The target was the ribosomal subunit interface protein of a Patescibacteria bacterium.

Target sequence: MNIYFQTKSVEINQREKNFMAHRLYLFNTFFSWDTNAYIDIERTRPSHHGDDLYYVSIKIDDPQNQYFTEEYQENIRKAFDQAYRDMFRVVRSHRNKSRNLARRAGAKIKKLLKKRR

Starting nanobody, numbered sequentially along the chain: QVQLQESGGGLVQAGGSLRLSCAASGGTISDYNMGWFRQAPGKEREFVAASIVLLGITYYADSVRGRFTISRDNAKNTVYLEMNSLKPEDTAVYYCAANDSSYSVGFGRSTIEFWGQGTQVTVSS

Predicted starting complex, target first:
């Protein structure tokens, strides 16, 4: 898996890049060496608040599928962690359809319908 | 320009061990992600192992995990693939590959800039 970073109005150091890349490599068992991952990070401003919000998106281009998650949070770490968790759920949900697993047993219902708002 | 030369291939019985070497010249391996790929007759070239230099980690294909080990010797400017518990399905031409770590933190097909010529590994039953 190749991992690319893009930033806008924010700087991230190599330690922060390494943390995010390590998390993706834990996830890499679902992907091939043909996979590219893109992490976009932007510092944004709420129009009516003094505090900045941070945008993180994760895009994974696998030869057969394309996955995308994005989050806005009060800091980069929280935004990345949430986007990463959402990515795990999206990929696993796709895999579960293929495996025909028990779909409703113990399911926490529609918490996955918790739109980004 | 980086050049990669593999060595250490050969014929080995199933359950045996072999160590491949990839000597680099024209560049310093500490600046590169390094990996091993293999190609069996009639099949596509497939990923075997990688050493991700900026992360200080190694990654393996599921089919070789626990049996193969990638390592670096910066003093010799050489990368190794140590192969244990070899199976007939490990028979292939093994290629060393590199990309510049400044372009991608990870290692994958689209960023590989340099390939070795390959070394044959044959595992008999």
């Amino acid at each position: 898996m190749n991992i690319y970073f893009q930033t806008k109005s924010v700087e991230i150091n190599q330690r922060e890049k390494n943390f995010m890349a390590h998390r993706l490599y834990l996830f890499n068992t679902f992907f091939s060496w043909d996979t590219n991952a893109y992490i976009d990070i932007e510092r944004t401003r709420p129009s009516h608040h003094g505090d900045d919000l941070y945008y993180v998106s994760i895009k994974i281009d696998d030869p057969q599928n394309q996955y995308f998650t994005e989050e806005y949070q009060e800091n980069i770490r929280k935004a990345f962690d949430q986007a990463y968790r959402d990515m795990f759920r999206v990929v696993r949900s796709h895999r579960n359809k293929s495996r025909n697993l028990a779909r409703r047993a113990g399911a926490k219902i529609k918490k996955l319908l918790k739109k980004r708002r | 320009q980086v050049q990669l030369q593999e060595s250490g291939g050969g014929l080995v019985q199933a359950g045996g061990s072999l160590r491949l070497s990839c000597a680099a010249s024209g560049g310093t391996i500490s600046d590169y992600n390094m990996g091993w790929f293999r190609q069996a007759p009639g099949k596509e070239r497939e990923f075997v192992a990688a050493s991700i230099v900026l992360l200080g980690i190694t990654y393996y294909a599921d089919s070789v995990r626990g049996r193969f080990t990638i390592s670096r010797d910066n003093a010799k400017n050489t990368v190794y693939l140590e192969m244990n518990s070899l199976k007939p399905e490990d028979t292939a031409v093994y290629y060393c590959a590199a990309n510049d770590s400044s372009y991608s933190v990870g290692f994958g097909r689209s960023t590989i800039e340099f390939w070795g010529q390959g070394t044959q590994v044959t595992v008999s039953s």

All structures and changes in binding described here were computational predictions, and none was checked by measurement.

Step 1 introduced L55T into CDR2, and the variant ranked far lower than the parent sequence. Binder Leu55 had packed against Asn18, Ala21, His22 and Tyr25 on a target helix, whereas the threonine variant could not be placed reliably on the target. A shorter, more polar side chain probably covered this patch less well.

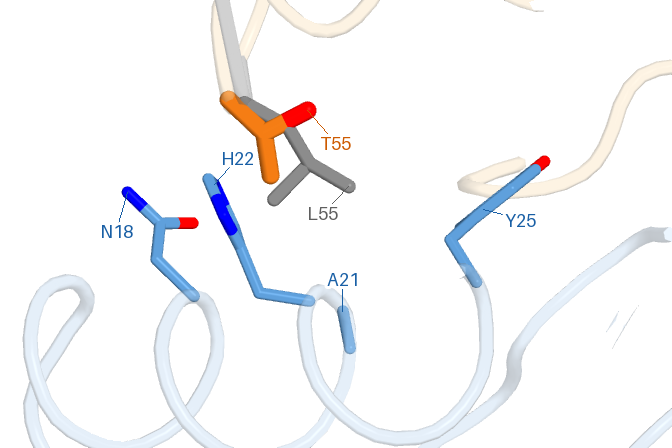
L55T overlaid on the parent pose near Asn18, Ala21, His22 and Tyr25, with the old side chain gray, the new one orange and target residues blue. Here and below, any dashes link polar atoms that lie close in one sampled model; the discussion ignores those that don't recur across predictions.

In step 2, the CDR3 mutation R109I was expected to give a much weaker binder. Arg109 had lain against target loop residues Trp33 and Asp34, forming a main-chain hydrogen bond with the former and a salt bridge with the latter. No dependable pose emerged with isoleucine, which lacks both the reach and the charge for that salt bridge.

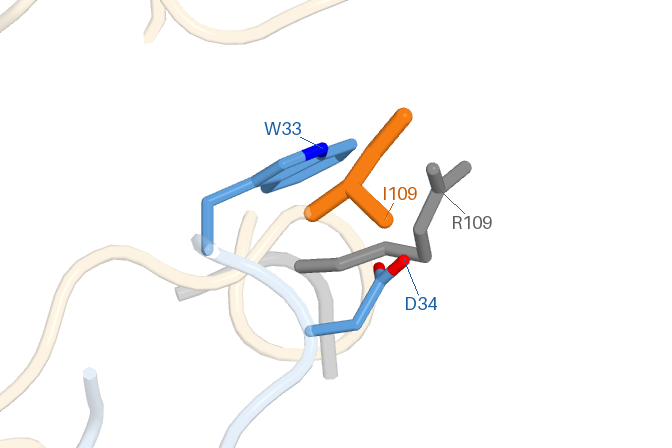
R109I overlaid on the parent pose beside target Trp33 and Asp34.

F107L, also in CDR3, ranked far lower in step 3 and left the binding mode uncertain. Phe107 had hydrogen-bonded through its backbone to target Met1 and Tyr25. Leucine offers the same backbone groups, so these contacts did not explain the loss, although the ring may have helped to shape the loop.

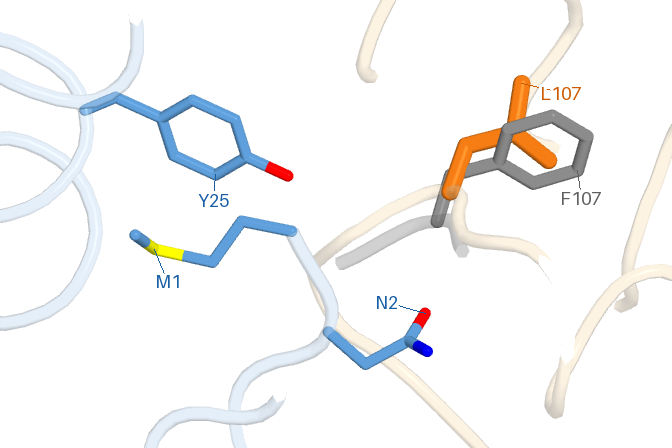
F107L with target Met1, Asn2 and Tyr25.

Step 4 combined S110T and I112Y in CDR3, and the pair ranked well below the parent sequence. Ser110 had hydrogen-bonded to the target strand residues Asn2 and Asn36, while Ile112 had rested on Trp33. The new complex was too uncertain to interpret. Either the added branch at 110 or the larger ring at 112 could have disturbed the fit.

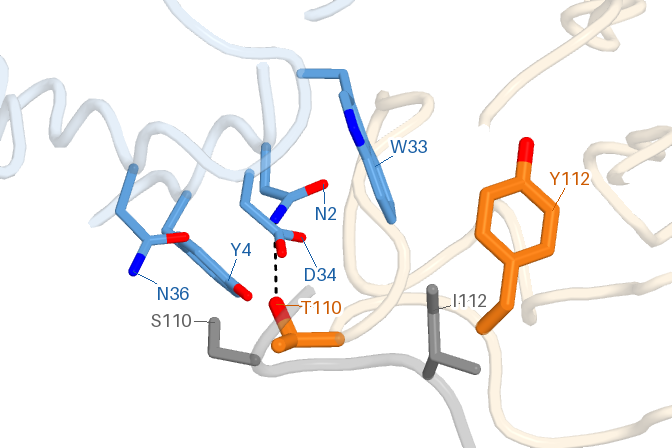
S110T and I112Y with target Asn2, Tyr4, Trp33, Asp34 and Asn36.

The step 5 variant, carrying I57Y in CDR2 and S104G in CDR3, was expected to be a far weaker binder. Ile57 had touched target Tyr25, and Ser104 had packed on Asn2 and Tyr4 while hydrogen-bonding to the backbone of Ile3. Glycine removed that hydroxyl and tyrosine added bulk, but their effects could not be separated, and no credible pose was found.

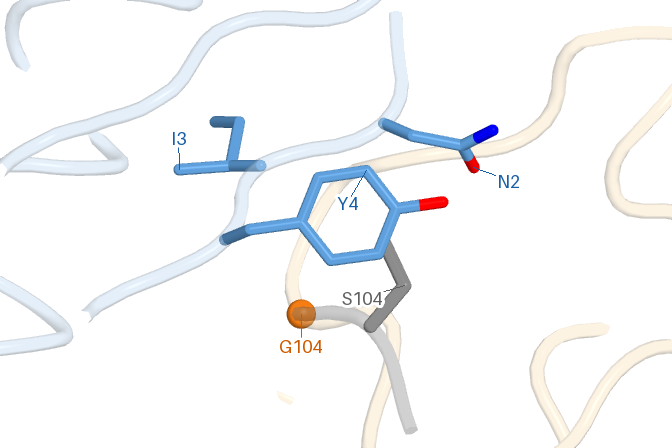
S104G overlaid on the parent pose beside target Asn2, Ile3 and Tyr4.

Step 6 paired F107L with R109K and ranked much lower. The parent's contacts from these positions to target Met1, Tyr25, Trp33 and Asp34 gave way to an unresolved interface. Lysine kept the positive charge, but F107L had already caused a large drop alone, so the result said little about position 109.

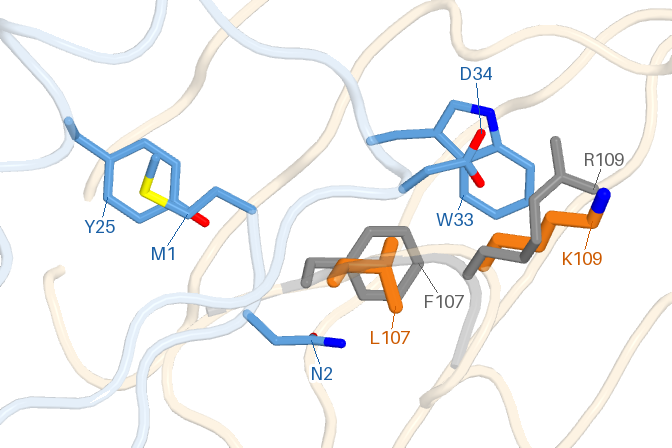
F107L and R109K overlaid on the parent pose near target Met1, Asn2, Tyr25, Trp33 and Asp34.

Y59H in CDR2, together with F107H, gave a far lower rank in step 7. Binder Tyr59 had packed on target Tyr25 and Asn28 and hydrogen-bonded to Asn28, and Phe107 had made its two backbone bonds. Histidine is smaller than either residue and may have filled these sites poorly, though the model was too uncertain to implicate one or the other.

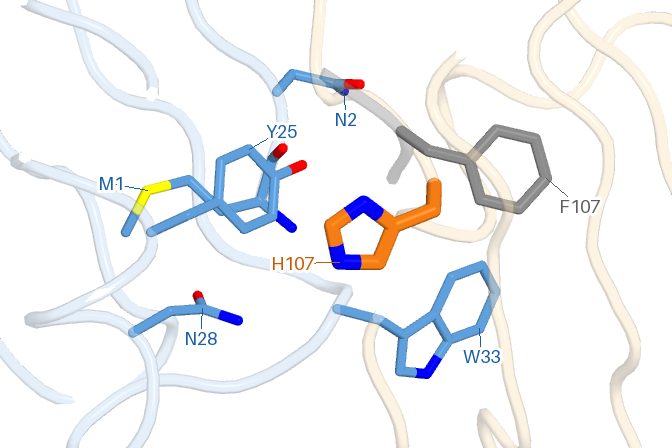
F107H overlaid on the parent pose among target Met1, Asn2, Tyr25, Asn28 and Trp33.

In step 8, the CDR2 mutation L54W ranked lower, with no trustworthy placement of the nanobody. Leu54 had engaged target Asn18 only through a backbone hydrogen bond. That contact did not account for the outcome, but the large indole may have been hard to accommodate beside the helix.

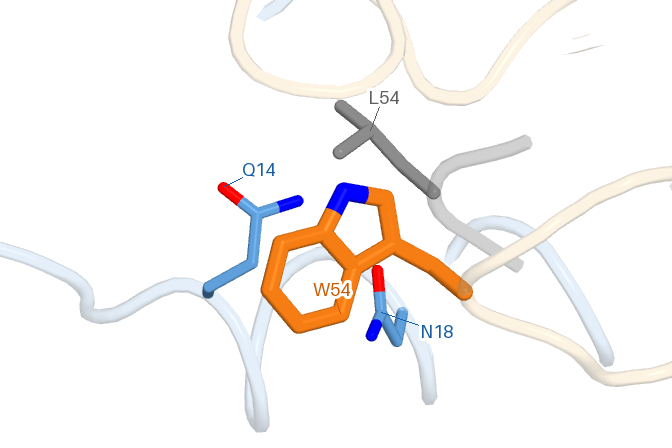
L54W with target Gln14 and Asn18.

Step 9 brought together I52P in CDR2 and S110G, for which much weaker binding was predicted. Ile52 had packed on target Tyr25, and Ser110 had bridged Asn2 and Asn36. The variant had no well-defined pose. Proline restricts the backbone and glycine loosens it, so either mutation might have altered the shape of its loop.

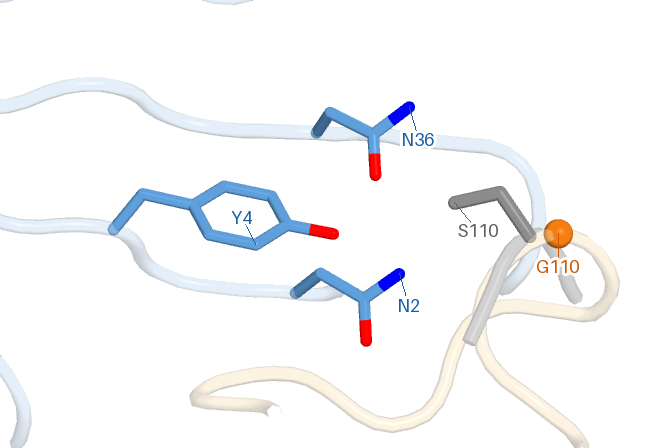
S110G overlaid on the parent pose near target Asn2, Tyr4 and Asn36.

With L55F in step 10, the design ranked far below the parent sequence. The packing of Leu55 on target Asn18, Ala21, His22 and Tyr25 had no reliable counterpart in the variant. Taken with L55T, this suggested that the helix patch selected for leucine's size and shape as well as its hydrophobicity.

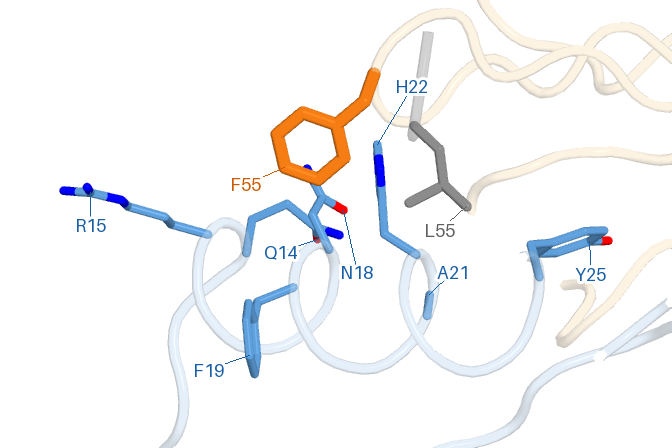
L55F overlaid on the parent pose, with target residues including Asn18, Ala21, His22 and Tyr25.

Step 11 tested N99D and R109F, both in CDR3, and the variant was expected to be a weaker binder. Asn99 had only grazed target Asn2, whereas Arg109 had engaged Trp33 and Asp34. The new contacts could not be established. Both mutations lowered the binder's net charge, which may have been unfavorable near Asp34, but neither was tested alone.

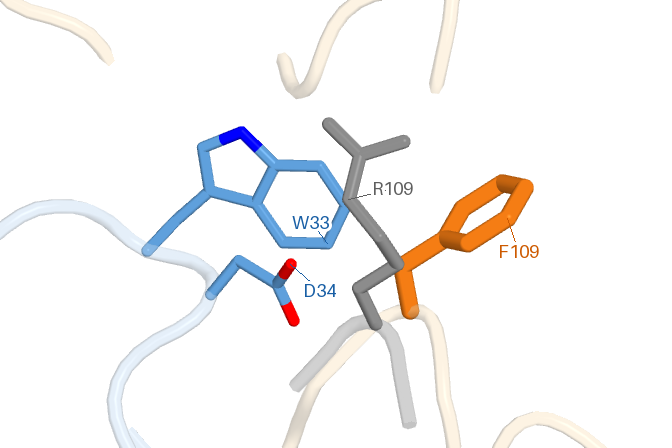
R109F with target Trp33 and Asp34.

R109Y alone ranked far lower in step 12, and its pose was again uncertain. Tyrosine could in principle stack on target Trp33 or donate a hydrogen bond to Asp34, but it could not reproduce arginine's salt bridge. The isoleucine, phenylalanine and tyrosine variants together pointed to a preference for positive charge here.

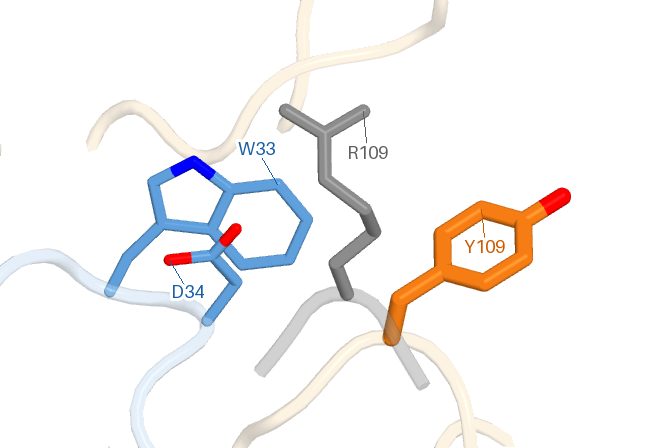
R109Y with target Trp33 and Asp34.

In step 13, S104Y plus S110H was predicted to weaken binding greatly. The two serines had hydrogen-bonded to the target strands, Ser104 at Ile3 and Ser110 at Asn2 and Asn36. Rigid rings may have fitted poorly at one or both sites, but no convincing complex was available to show this.

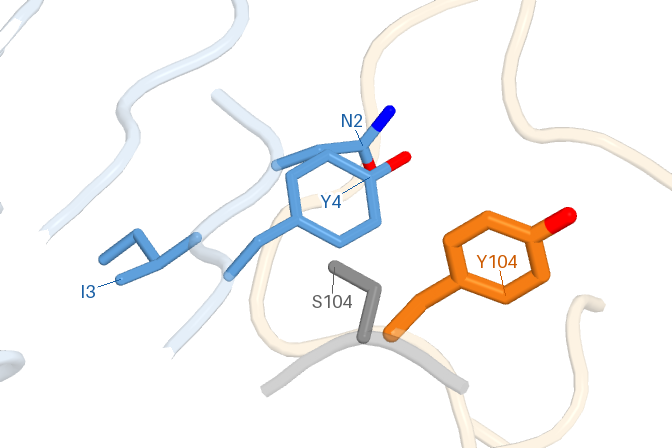
S104Y overlaid on the parent pose beside target Asn2, Ile3 and Tyr4.

Step 14 introduced S110K, which ranked higher and was carried into the parent sequence. In place of serine's hydrogen bonds to target Asn2 and Asn36, Lys110 bonded to Asn2 through its backbone and packed against Asn36. Binder Thr111 gained a backbone bond to Asn2, while Val105 exchanged packing on Phe5 for Ile3 and gained a backbone bond to Tyr25. The serine hydroxyl was therefore dispensable, and the flexible lysine may have let CDR3 settle more favorably against the target.

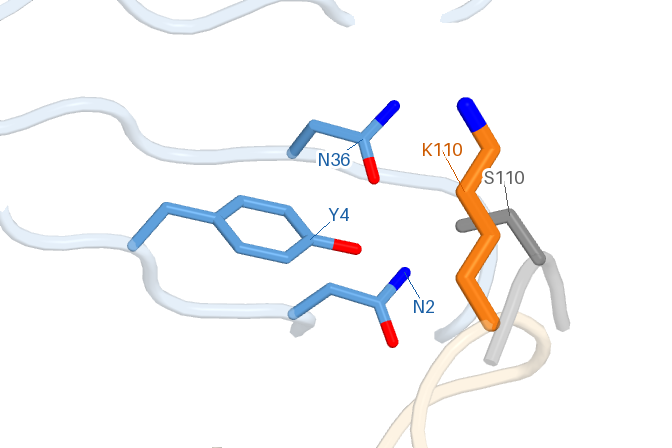
S110K with target Asn2, Tyr4 and Asn36.

L54I and Y59H, made together in step 15, ranked lower than the Lys110 parent sequence. Leu54 had by then only brushed target Asn18, and Ile54 packed on Gln14 instead. His59 retained tyrosine's contact with Tyr25 but lost the one with Asn28. The shorter reach of histidine was a plausible cause, although a contribution from L54I could not be excluded.

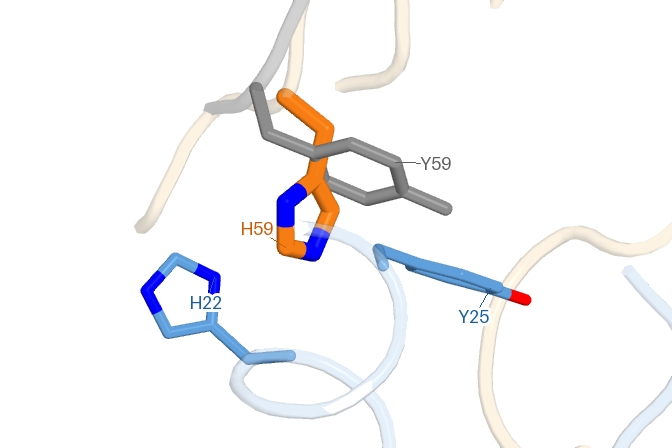
Y59H near target His22 and Tyr25, with the parent binder overlaid on the new pose.

Step 16 combined I29V in CDR1 with V105L in CDR3, and this variant, expected to be a much stronger binder, became the parent sequence. Position 29 made no persistent target contact with either side chain. Val105 had packed on target Ile3 and Ala21, whereas Leu105 packed on Lys17 and Ala21 and kept the backbone bond to Tyr25. The longer leucine may have fitted better against the helix, including the aliphatic part of Lys17. An indirect effect of I29V remained possible because the mutations were not separated.

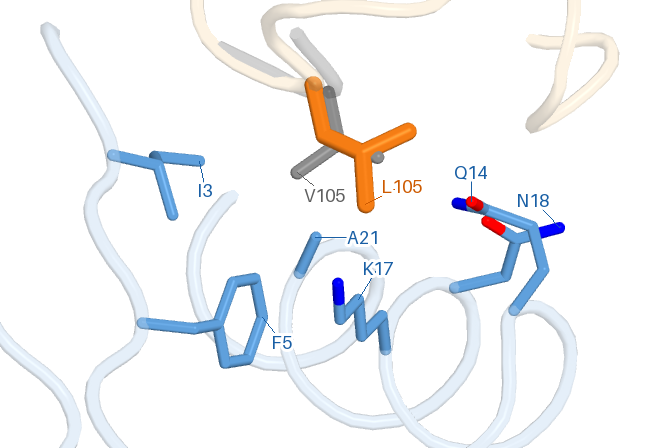
V105L among target Ile3, Phe5, Gln14, Lys17, Asn18 and Ala21.

In step 17, I52L with R109K ranked lower and was not retained. Leu52 still packed on target Tyr25, and Lys109 preserved arginine's contacts with Trp33 and Asp34, including the salt bridge. Framework Phe47 gained packing on Trp33, but three backbone hydrogen bonds disappeared: Leu105 to Tyr25, and both Lys110 and Thr111 to Asn2. One or both of these conservative mutations may have shifted CDR3 enough to loosen its hold.

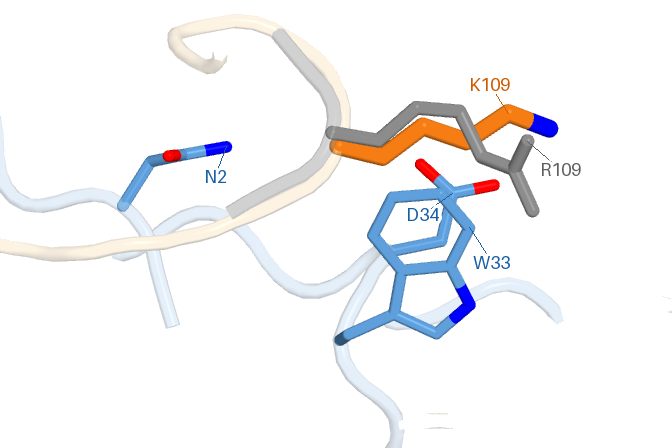
R109K with target Asn2, Trp33 and Asp34.

The best design came from step 16 and carried I29V, V105L and S110K. It ranked far higher than the starting nanobody, and its interface was predicted with moderate confidence.

Final sequence: QVQLQESGGGLVQAGGSLRLSCAASGGTVSDYNMGWFRQAPGKEREFVAASIVLLGITYYADSVRGRFTISRDNAKNTVYLEMNSLKPEDTAVYYCAANDSSYSLGFGRKTIEFWGQGTQVTVSS

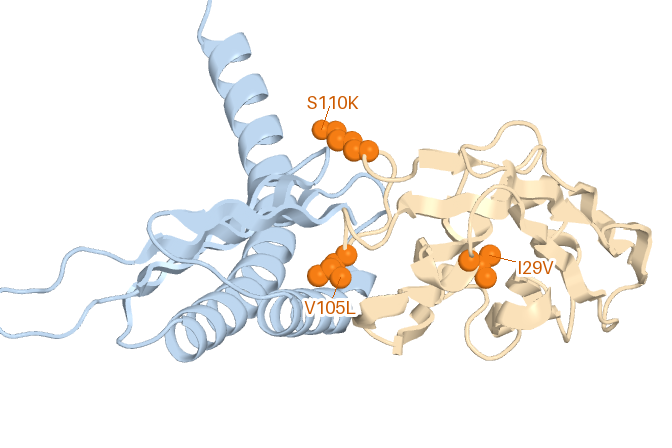
The final complex, with the target pale blue, the binder pale orange and the side chains that differ from the start as orange spheres.

Overall, the predictions favored a binder that covered three parts of this target. On the helix, they favored aliphatic side chains of matching shape: Leu55 against Asn18, Ala21 and Tyr25, Ile52 and Ile57 against Tyr25, and Leu105 (introduced alongside Val29) against Lys17 and Ala21. Binder Tyr59 extended this surface to Asn28. At the target's N terminus, CDR3 supplied backbone hydrogen bonds from Phe107 to Met1 and from Gly108, Lys110 and Thr111 to Asn2, with Thr111 also packing on Tyr4. Lysine was preferred to serine at 110. In the target loop, Arg109 paired with Asp34 and joined Phe37, Ile112 and Trp115 in packing around Trp33.

The predictions disfavored threonine or phenylalanine at binder position 55, tryptophan at 54, leucine at 107 and uncharged replacements for Arg109. Mutations at 52, 57, 59, 104 and 112 appeared only in lower-ranking pairs, so the evidence against them was weaker. Even conservative mutations were best avoided when they came at the cost of the CDR3 backbone hydrogen bonds.